Reshaping an antibody interface against an anti-anti-sigma factor

The target was the anti-anti-sigma factor of Novispirillum itersonii, possibly a single domain of it: MDYTVTSSGDTRTASLKGRLTFQEQRLFRTLIEDMFSEAAARYVIDLKQVEYIDSSGLGMLLIARKRAQQAKAVIALTNVPANARETFTTARFEDLFEISG

The starting binder was an antibody Fv: VH: QVQLQESGPGLVKPSETLSLTCTVSGGSNIFFLISWIRQPPGKGLEWIGYIDKLGYTEYNPSLKSRVTISVDTAKNQFSLNLNSVTAADTAVYYCARQDFNVDDITKAFLGMGVWGQGTPVTVSS VL: DIVMTQSPLSLPVTPGEPASMSCRSSQSLLFSDGDSSLDWYLQKPGQSPQLLIYLASNRFSGVSDRFSGSGSGTNFTLKISRVEAEDVGVYYCMQFYGKPFTFGPGTKVDIK

In silico complex, binder last:
């Protein structure tokens, strides 16, 4: 997995690429530190280039949500990959994240 | 409260397929891995592979050509199939659950906190 | 594969006294944020392994505070502050930094 973090206005966006699975736990911890290293009103995780998310990957997204809640900021997911859409619905992620794309 | 139980035949003939099932009871979340681990008589532990509830797998490269781990999500059952067994595959087989902590990134990836009791498998003609 | 070694392989102990054992990895298990991907398990005679310590130093739920883990990178230590008869068994370290996950050969703890 690779990622980039960018800021525009009061929004900070993490763009992920590859797989978000158990083996990516190290990179995900680094991503969270980078993403929340600057205050923002809105945090976005862009999944456009994510090929697969396992159950650990879903848990990682929930951790990002908890960090955004602690920062009193909005958390959003964009471009949820097709292979994860049914799982996102079953896990009720639309109740937990602002979802677009 | 989470419990794991291995089941399957205790005796398998050489060249056949070893098939085991791990049944997970208790708990309600999907944030865990099931690993299969084996222990030959009087020897140490060897990790075989893991699977999650979404079906994502990783295998020990030494066994990858012969092993398949699968999940029946409706029954919360995780199966191990090991093809073309030999006497070297004689071992106690364990399943073990490693949880993901969704509340704390610094302690997110817990160890294998729940183990089945193990099921002995002998490969013999 | 990441090779895990343990010493001593056999550790005779006296109840009430402290015990210490070590685990070494062939490469660093350190995450960028300071955690090491190293667990400790106890396998008592006739039983399945049970988790004692995860991420090198975190005591698993329900584990006695007599057990403590320390170390980072490639060198790790498990300590028992006061050994009890129920502590007999084989202690394994395991890394999950890389695939395959690998266990050390174990330290067998027995009462003298």
């Amino acid at each position: 997995m690779d990622y980039t973090v960018t800021s525009s206005g009061d929004t900070r966006t993490a763009s992920l690429k590859g797989r978000l699975t158990f083996q990516e736990q190290r990179l995900f911890r680094t991503l969270i530190e980078d993403m929340f290293s600057e205050a923002a009103a809105r945090y976005v995780i862009d999944l456009k280039q994510v090929e697969y998310i396992d159950s650990s990957g879903l848990g990682m997204l929930l951790i990002a949500r908890k960090r955004a809640q602690q920062a009193k900021a909005v958390i959003a997911l964009t471009n949820v990959p097709a292979n994860a859409r049914e799982t996102f619905t079953t896990a009720r992620f639309e109740d937990l994240f602002e979802i677009s794309g | 409260q989470v419990q794991l139980q291995e089941s399957g035949p205790g005796l398998v003939k050489p060249s056949e397929t070893l098939s085991l099932t791990c049944t997970v009871s208790g708990g309600s979340n999907i944030f865990f891995l099931i690993s299969w681990i084996r222990q030959p008589p009087g020897k140490g532990l060897e990790w075989i592979g893991y699977i999650d509830k979404l079906g994502y797998t990783e295998y020990n490269p030494s066994l990858k050509s012969r092993v398949t781990i699968s999940v029946d999500t409706a029954k919360n059952q995780f199966s191990l199939n090991l093809n073309s067994v030999t006497a070297a595959d004689t071992a106690v087989y364990y399943c073990a659950r490693q949880d993901f902590n969704v509340d704390d990134i610094t302690k997110a990836f817990l160890g294998m906190g729940v183990w089945g009791q193990g099921t002995p498998v002998t490969v013999s003609s | 594969d990441i090779v895990m070694t343990q010493s001593p392989l056999s550790l005779p102990v006296t109840p009430g006294e402290p015990a210490s054992m070590s685990c070494r990895s062939s490469q660093s298990l350190l995450f960028s944020d300071g955690d090491s991907s190293l667990d400790w398990y106890l396998q008592k005679p006739g039983q399945s392994p049970q988790l004692l310590i995860y991420l090198a130093s975190n005591r698993f739920s329900g584990v006695s505070d007599r057990f403590s883990g320390s170390g980072s990178g490639t060198n790790f230590t498990l300590k028992i502050s006061r050994v009890e008869a129920e502590d007999v068994g084989v202690y394994y370290c395991m890394q999950f930094y890389g695939k395959p996950f690998t266990f050390g050969p174990g330290t067998k703890v027995d009462i003298k």

Numbering runs sequentially along each chain and follows no antibody scheme. All structures and binding effects here were computed, and none was measured.

The site combined target loops carrying Phe22, Gln23, Tyr52 and Asp54 with two helical stretches. One presented the polar Gln25, Arg26 and Arg29, while the other ran from Ser55 and Ser56 into a nonpolar patch of Leu58, Gly59, Met60, Leu62 and Ile63. Each step was made on the running best, initially the starting design, and compared with it.

Step 1 changed heavy-chain Tyr50 to Val and Tyr56 to Gly. The variant underperformed in silico and was dropped. Tyr50 had rested against target Phe22, and Tyr56 against target Thr21, Tyr52 and Asp54. Valine made no lasting contact and glycine only grazed target Tyr52, so removing both rings probably cost more than small gains nearby could repay.

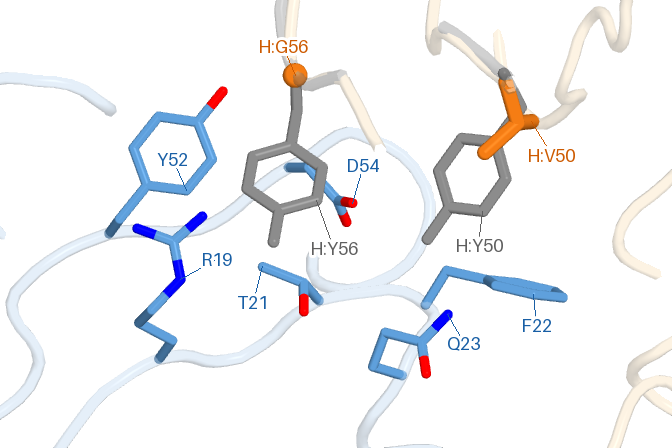
Heavy-chain Tyr50 to Val and Tyr56 to Gly are shown near target Thr21, Phe22, Tyr52 and Asp54, with old side chains gray, new ones orange and target residues blue. Only one of the repeated predictions is pictured each time, with dashes for its possible hydrogen bonds; the text goes by what most predictions agree on, which may be fewer bonds.

Step 2 changed heavy-chain Val102 to Thr and light-chain Lys99 to Leu. The pair was predicted to strengthen binding and became the running best. Two marginal contacts grew firmer, as threonine settled against target Leu62 and leucine against target Gln23. Either substitution, or both, could have supplied the gain.

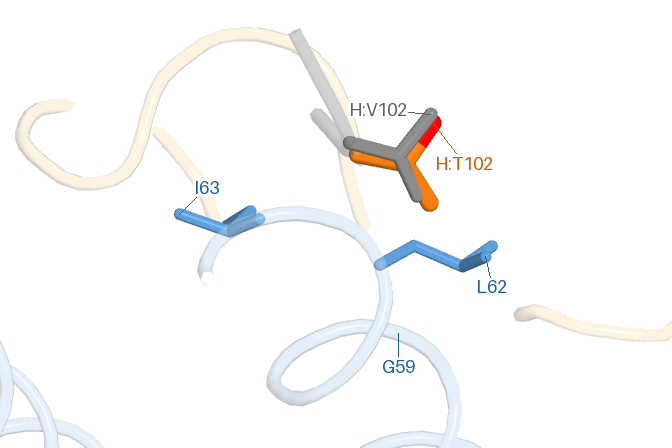
Heavy-chain Val102 to Thr is shown beside target Gly59, Leu62 and Ile63.

Step 3 changed heavy-chain Tyr50 to Phe and Tyr56 to Lys. This design was superior by the score, and both substitutions were kept. Phenylalanine preserved the ring contact with target Phe22. Lysine gave up a hydrogen bond to target Arg19 and contact with Thr21, but still lay along target Tyr52 and Asp54, where its positive charge plausibly suited the acid. Heavy-chain Glu58 also gained a hydrogen bond to target Gln23.

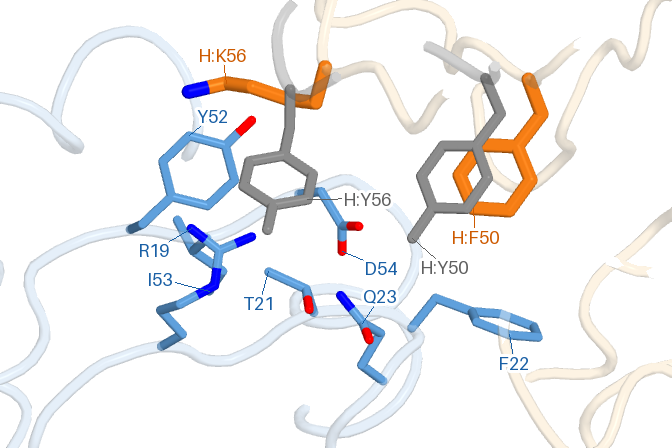
Heavy-chain Tyr50 to Phe and Tyr56 to Lys appear with target Arg19, Phe22, Tyr52 and Asp54.

Step 4 changed heavy-chain Ile30 to Asn and light-chain Phe31 to Tyr. The variant was less likely to bind, by the model, and was set aside. Isoleucine had touched target Ala91, whereas asparagine found no steady partner. Tyrosine kept the contacts with target Gln25 and Arg29, reached Arg26 and hydrogen-bonded to Gln25. The new bond may not have offset the lost nonpolar contact or the cost of pulling a hydroxyl out of water.

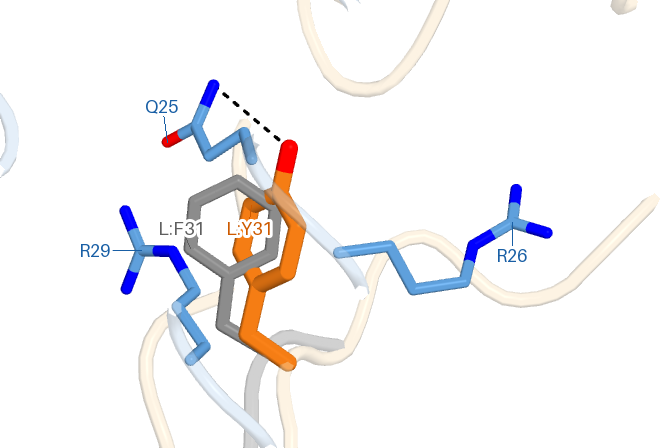
Light-chain Phe31 to Tyr is shown with target Gln25, Arg26 and Arg29, the old binder overlaid on the new pose.

Step 5 changed heavy-chain Phe50 to Tyr and Asp52 to Phe. The pair was predicted to weaken binding greatly and was rejected. Asp52 had hydrogen-bonded to both the backbone and side chain of target Ser55, despite the like charge of target Asp54 nearby. The variant could not be placed reliably, leaving its contacts unknown. Since earlier designs had accommodated Tyr50, replacing the small polar aspartate with a bulky ring was the likelier cause.

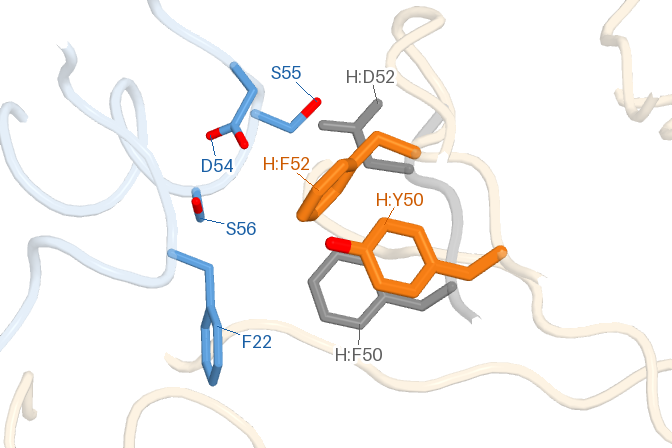
Heavy-chain Phe50 to Tyr and Asp52 to Phe appear with target Phe22, Asp54, Ser55 and Ser56.

Step 6 changed heavy-chain Asp52 to Tyr and light-chain Asp33 to Thr. The result was far inferior by the score and was discarded. Again no trustworthy pose emerged. The substitutions removed the carboxylates that had hydrogen-bonded to target Ser55 and formed a salt bridge with target Arg29, respectively. Both losses could have mattered, although removal of Asp52 was the feature shared with step 5.

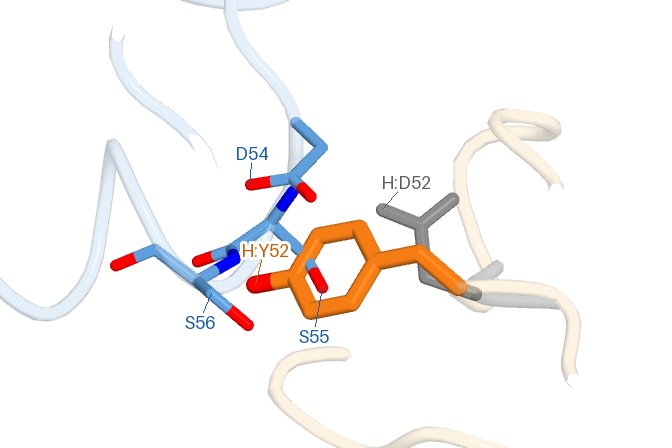
Heavy-chain Asp52 to Tyr is shown with target Asp54, Ser55 and Ser56, the variant overlaid on the earlier design's pose.

Step 7 changed heavy-chain Leu54 to Arg and light-chain Tyr97 to Phe. It underperformed badly in silico, so the running best stood. Leucine had fitted against target Asp54, Ser55 and Thr87. Arginine kept only the first of these, while hydrogen-bonding to the backbone of target Ile53 and Asn83. Phenylalanine stayed against target Arg26 and added a backbone hydrogen bond. Meanwhile target Arg19 lost its salt bridge with heavy-chain Glu58 and lay near heavy-chain Lys56, suggesting that poorer charge pairing and packing outweighed the new bonds.

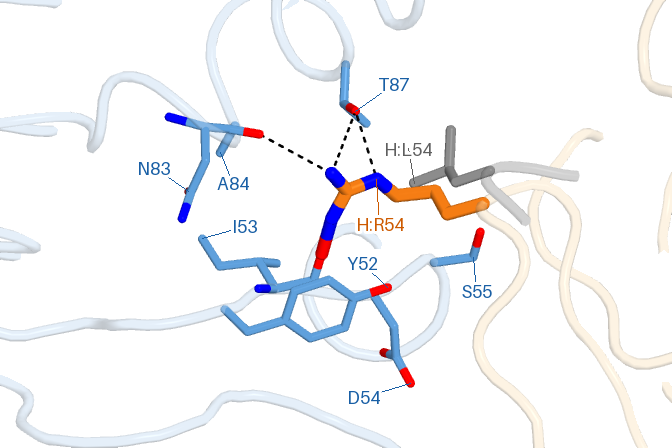
Heavy-chain Leu54 to Arg is shown among target Ile53, Asp54, Ser55, Asn83 and Thr87.

Step 8 changed heavy-chain Phe50 to His and light-chain Leu99 to Gln. These were predicted to weaken binding and were not kept. The more polar replacements only brushed target Phe22 and Gln23, respectively, where their predecessors had sat snugly. Heavy-chain Leu54 and Glu58 also lost contacts, and a salt bridge gained between heavy-chain Asp103 and target Lys66 apparently did not compensate.

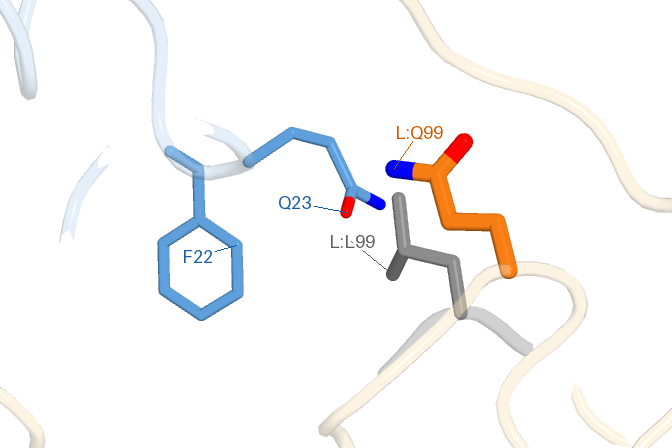
Light-chain Leu99 to Gln appears beside target Phe22 and Gln23.

Step 9 changed heavy-chain Phe100 to Ile and Thr106 to Lys. The design was more likely to bind, by the model, and became the running best. Phenylalanine had covered target Gly59, Met60 and Ile63, whereas isoleucine sat against target Ser55 and Ser56. Lysine, replacing a threonine with no steady contact, only skimmed target Arg29. Backbone hydrogen bonds formed between heavy-chain Ile30 and target Ser55 and between heavy-chain Thr102 and target Ile63, so the smaller isoleucine may have let the loops settle closer.

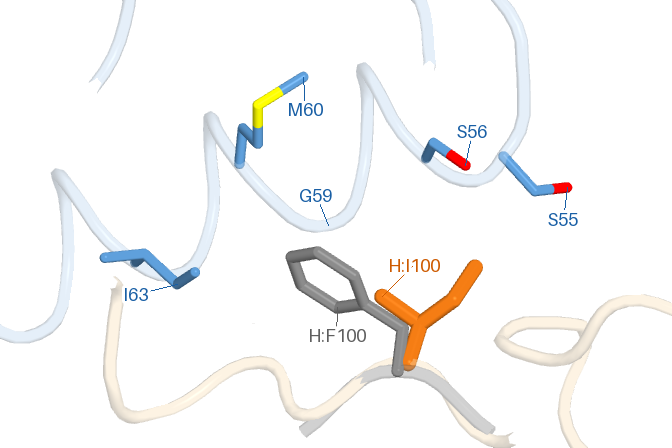
Heavy-chain Phe100 to Ile is shown with target Ser55, Ser56, Gly59, Met60 and Ile63.

Step 10 changed heavy-chain Phe31 to Gly and light-chain Asp33 to Asn. The variant was far less likely to bind, by the model, and was dropped. The ring had covered target Leu58, Gly59 and Leu62, which glycine could not reach. Asparagine still touched target Arg29 but lacked the charge for a salt bridge. Both backbone bonds from step 9 vanished too, so several losses probably added up.

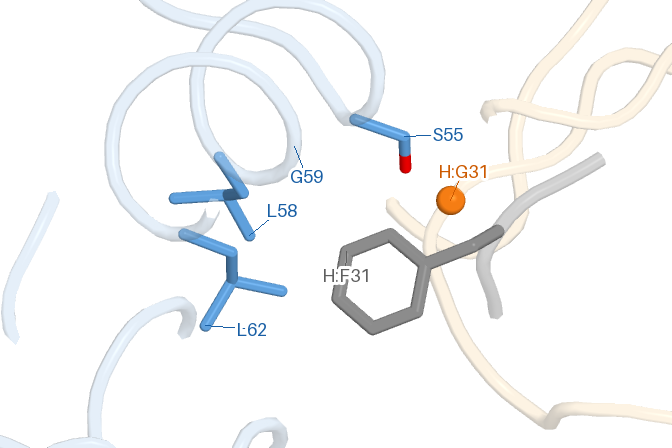
Heavy-chain Phe31 to Gly appears with target Ser55, Leu58, Gly59 and Leu62.

Step 11 changed heavy-chain Asn29 to His and Thr102 to Val. It was inferior by the score and was not carried forward. Neither residue at heavy-chain position 29 engaged the target steadily. Valine touched target Leu62 as threonine had, but the backbone hydrogen bond with target Ile63 disappeared. Together with step 2, this hinted at a preference for threonine, although neither step tested it alone.

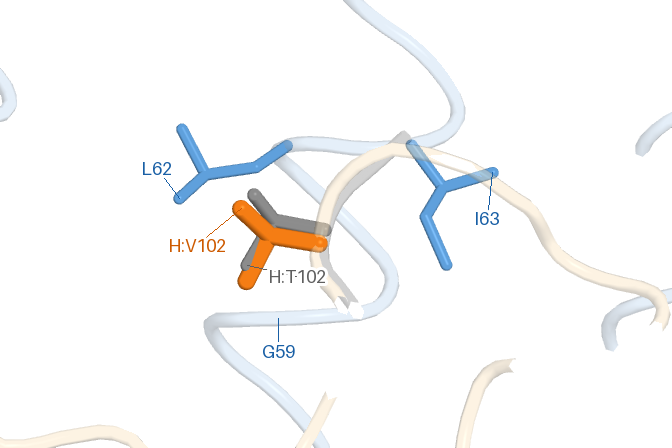
Heavy-chain Thr102 to Val is shown beside target Gly59, Leu62 and Ile63.

Step 12 changed heavy-chain Phe109 to Asn. Predicted binding was about the same, and the running best kept phenylalanine. The ring had contacted target Phe22, Gln25 and Ser56. Asparagine retained the first contact and hydrogen-bonded to target Gln25, while light-chain Ser32 gained a hydrogen bond to target Arg29. Polar gains seemed to balance the lost packing.

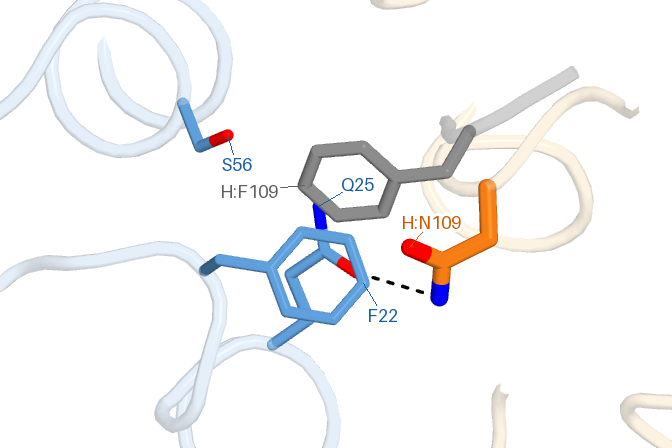
Heavy-chain Phe109 to Asn appears with target Phe22, Gln25 and Ser56.

Step 13 changed heavy-chain Ile100 to Phe and Ile105 to Val. The pair underperformed in silico and was rejected. Valine preserved the contacts of Ile105 with target Arg29 and Ile63. Phenylalanine returned to target Gly59, Met60 and Ile63 but left Ser55, which also lost its hydrogen bond with heavy-chain Ile30. This fitted the reading of step 9, though the shorter valine could have contributed.

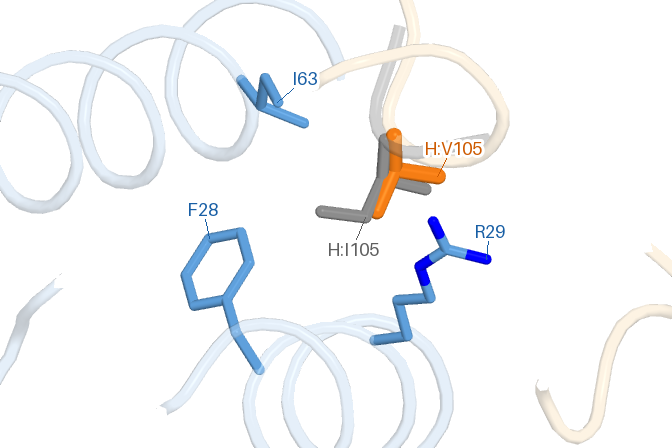
Heavy-chain Ile105 to Val is shown with target Phe28, Arg29 and Ile63.

Step 14 changed heavy-chain Leu33 to Ala and light-chain Asp35 to Leu. These were predicted to weaken binding sharply and were discarded. Direct contacts did not explain it, since Leu33 had only grazed target Phe22 and Ser56, and neither Asp35 nor the replacements touched the target steadily. Heavy-chain Glu58, Thr102 and Ile105 all lost hydrogen bonds to the target, so one or both original residues may have supported the binding loops.

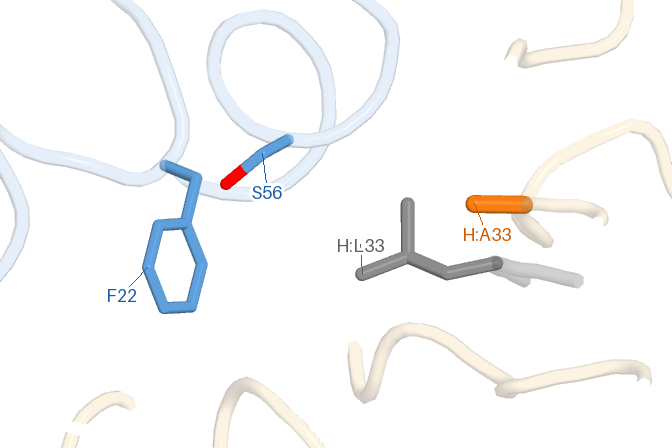
Heavy-chain Leu33 to Ala appears near target Phe22 and Ser56.

Step 15 changed heavy-chain Thr57 to Glu. The variant was roughly equal by the score and was not adopted. Both side chains made only glancing contact with target Tyr52, consistent with a peripheral position where added charge mattered little.

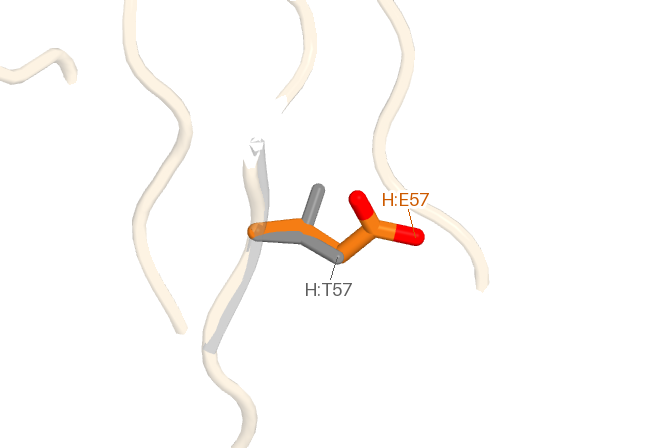
Heavy-chain Thr57 to Glu is shown with no target residue close enough to draw.

Step 16 changed heavy-chain Ala108 to Leu. It outperformed the running best in silico and was kept. Alanine had scarcely reached target Ile63, while leucine lay against both that residue and target Met60. This lone substitution probably helped by covering nonpolar surface that heavy-chain Phe100 had once contacted. The gain came even though heavy-chain Thr102 lost its backbone bond with target Ile63.

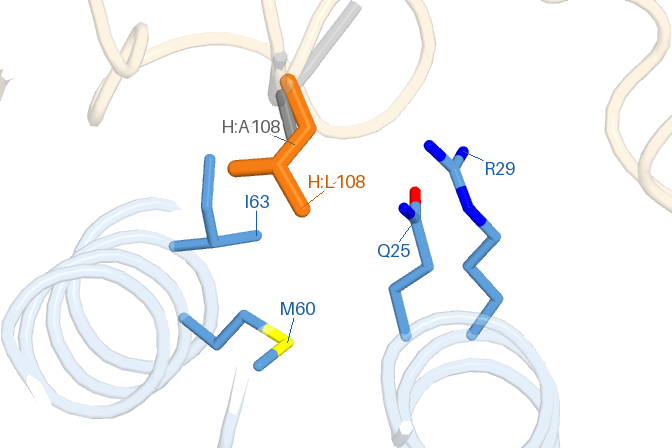
Heavy-chain Ala108 to Leu is shown with target Gln25, Arg29, Met60 and Ile63.

The design from step 16 was the overall best, far superior to the start by the score and with a confidently predicted interface. It carried heavy-chain Tyr50 to Phe, Tyr56 to Lys, Phe100 to Ile, Val102 to Thr, Thr106 to Lys and Ala108 to Leu, plus light-chain Lys99 to Leu.

Its sequence was: VH: QVQLQESGPGLVKPSETLSLTCTVSGGSNIFFLISWIRQPPGKGLEWIGFIDKLGKTEYNPSLKSRVTISVDTAKNQFSLNLNSVTAADTAVYYCARQDINTDDIKKLFLGMGVWGQGTPVTVSS VL: DIVMTQSPLSLPVTPGEPASMSCRSSQSLLFSDGDSSLDWYLQKPGQSPQLLIYLASNRFSGVSDRFSGSGSGTNFTLKISRVEAEDVGVYYCMQFYGLPFTFGPGTKVDIK

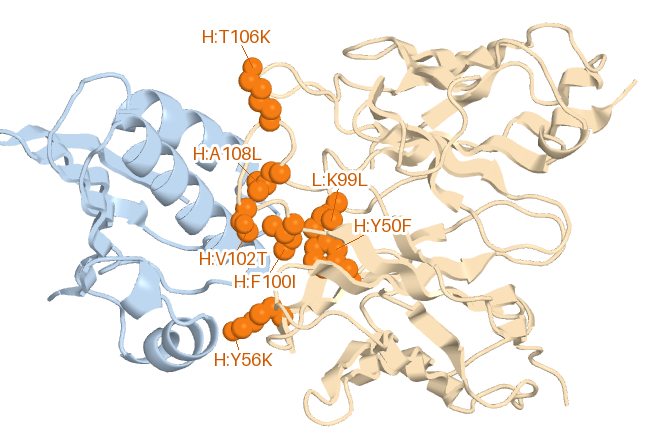
The whole final complex is shown with the target pale blue, the binder pale orange and side chains that differ from the start as orange spheres.

Against this target, the predictions favored nonpolar cover from Leu58 to Ile63, supplied by heavy-chain Phe31, Ile105 and Leu108, with the compact heavy-chain Ile100 and Thr102 alongside. Around target Phe22 they favored hydrophobic partners, notably heavy-chain Phe50 and light-chain Leu99 beside the unchanged light-chain Phe101, although heavy-chain position 109 accepted either Phe or Asn. The favored polar pairings were heavy-chain Asp52 with target Ser55, heavy-chain Lys56 with target Asp54, heavy-chain Glu58 with target Arg19 and Gln23, and light-chain Asp33 with target Arg29.

In the heavy chain, the predictions disfavored designs with a ring at 52, Arg at 54, Gly at 31 or 56, or Val or His at 50. They also disfavored replacing heavy-chain Leu33 and light-chain Asp35 together, despite their scant contact with the target. These warnings came from paired substitutions, so each residue's share remained uncertain. Overall, the predictions favored keeping the polar anchors and fitting nonpolar side chains closely around them, while an extra hydrogen bond was no assurance of a gain.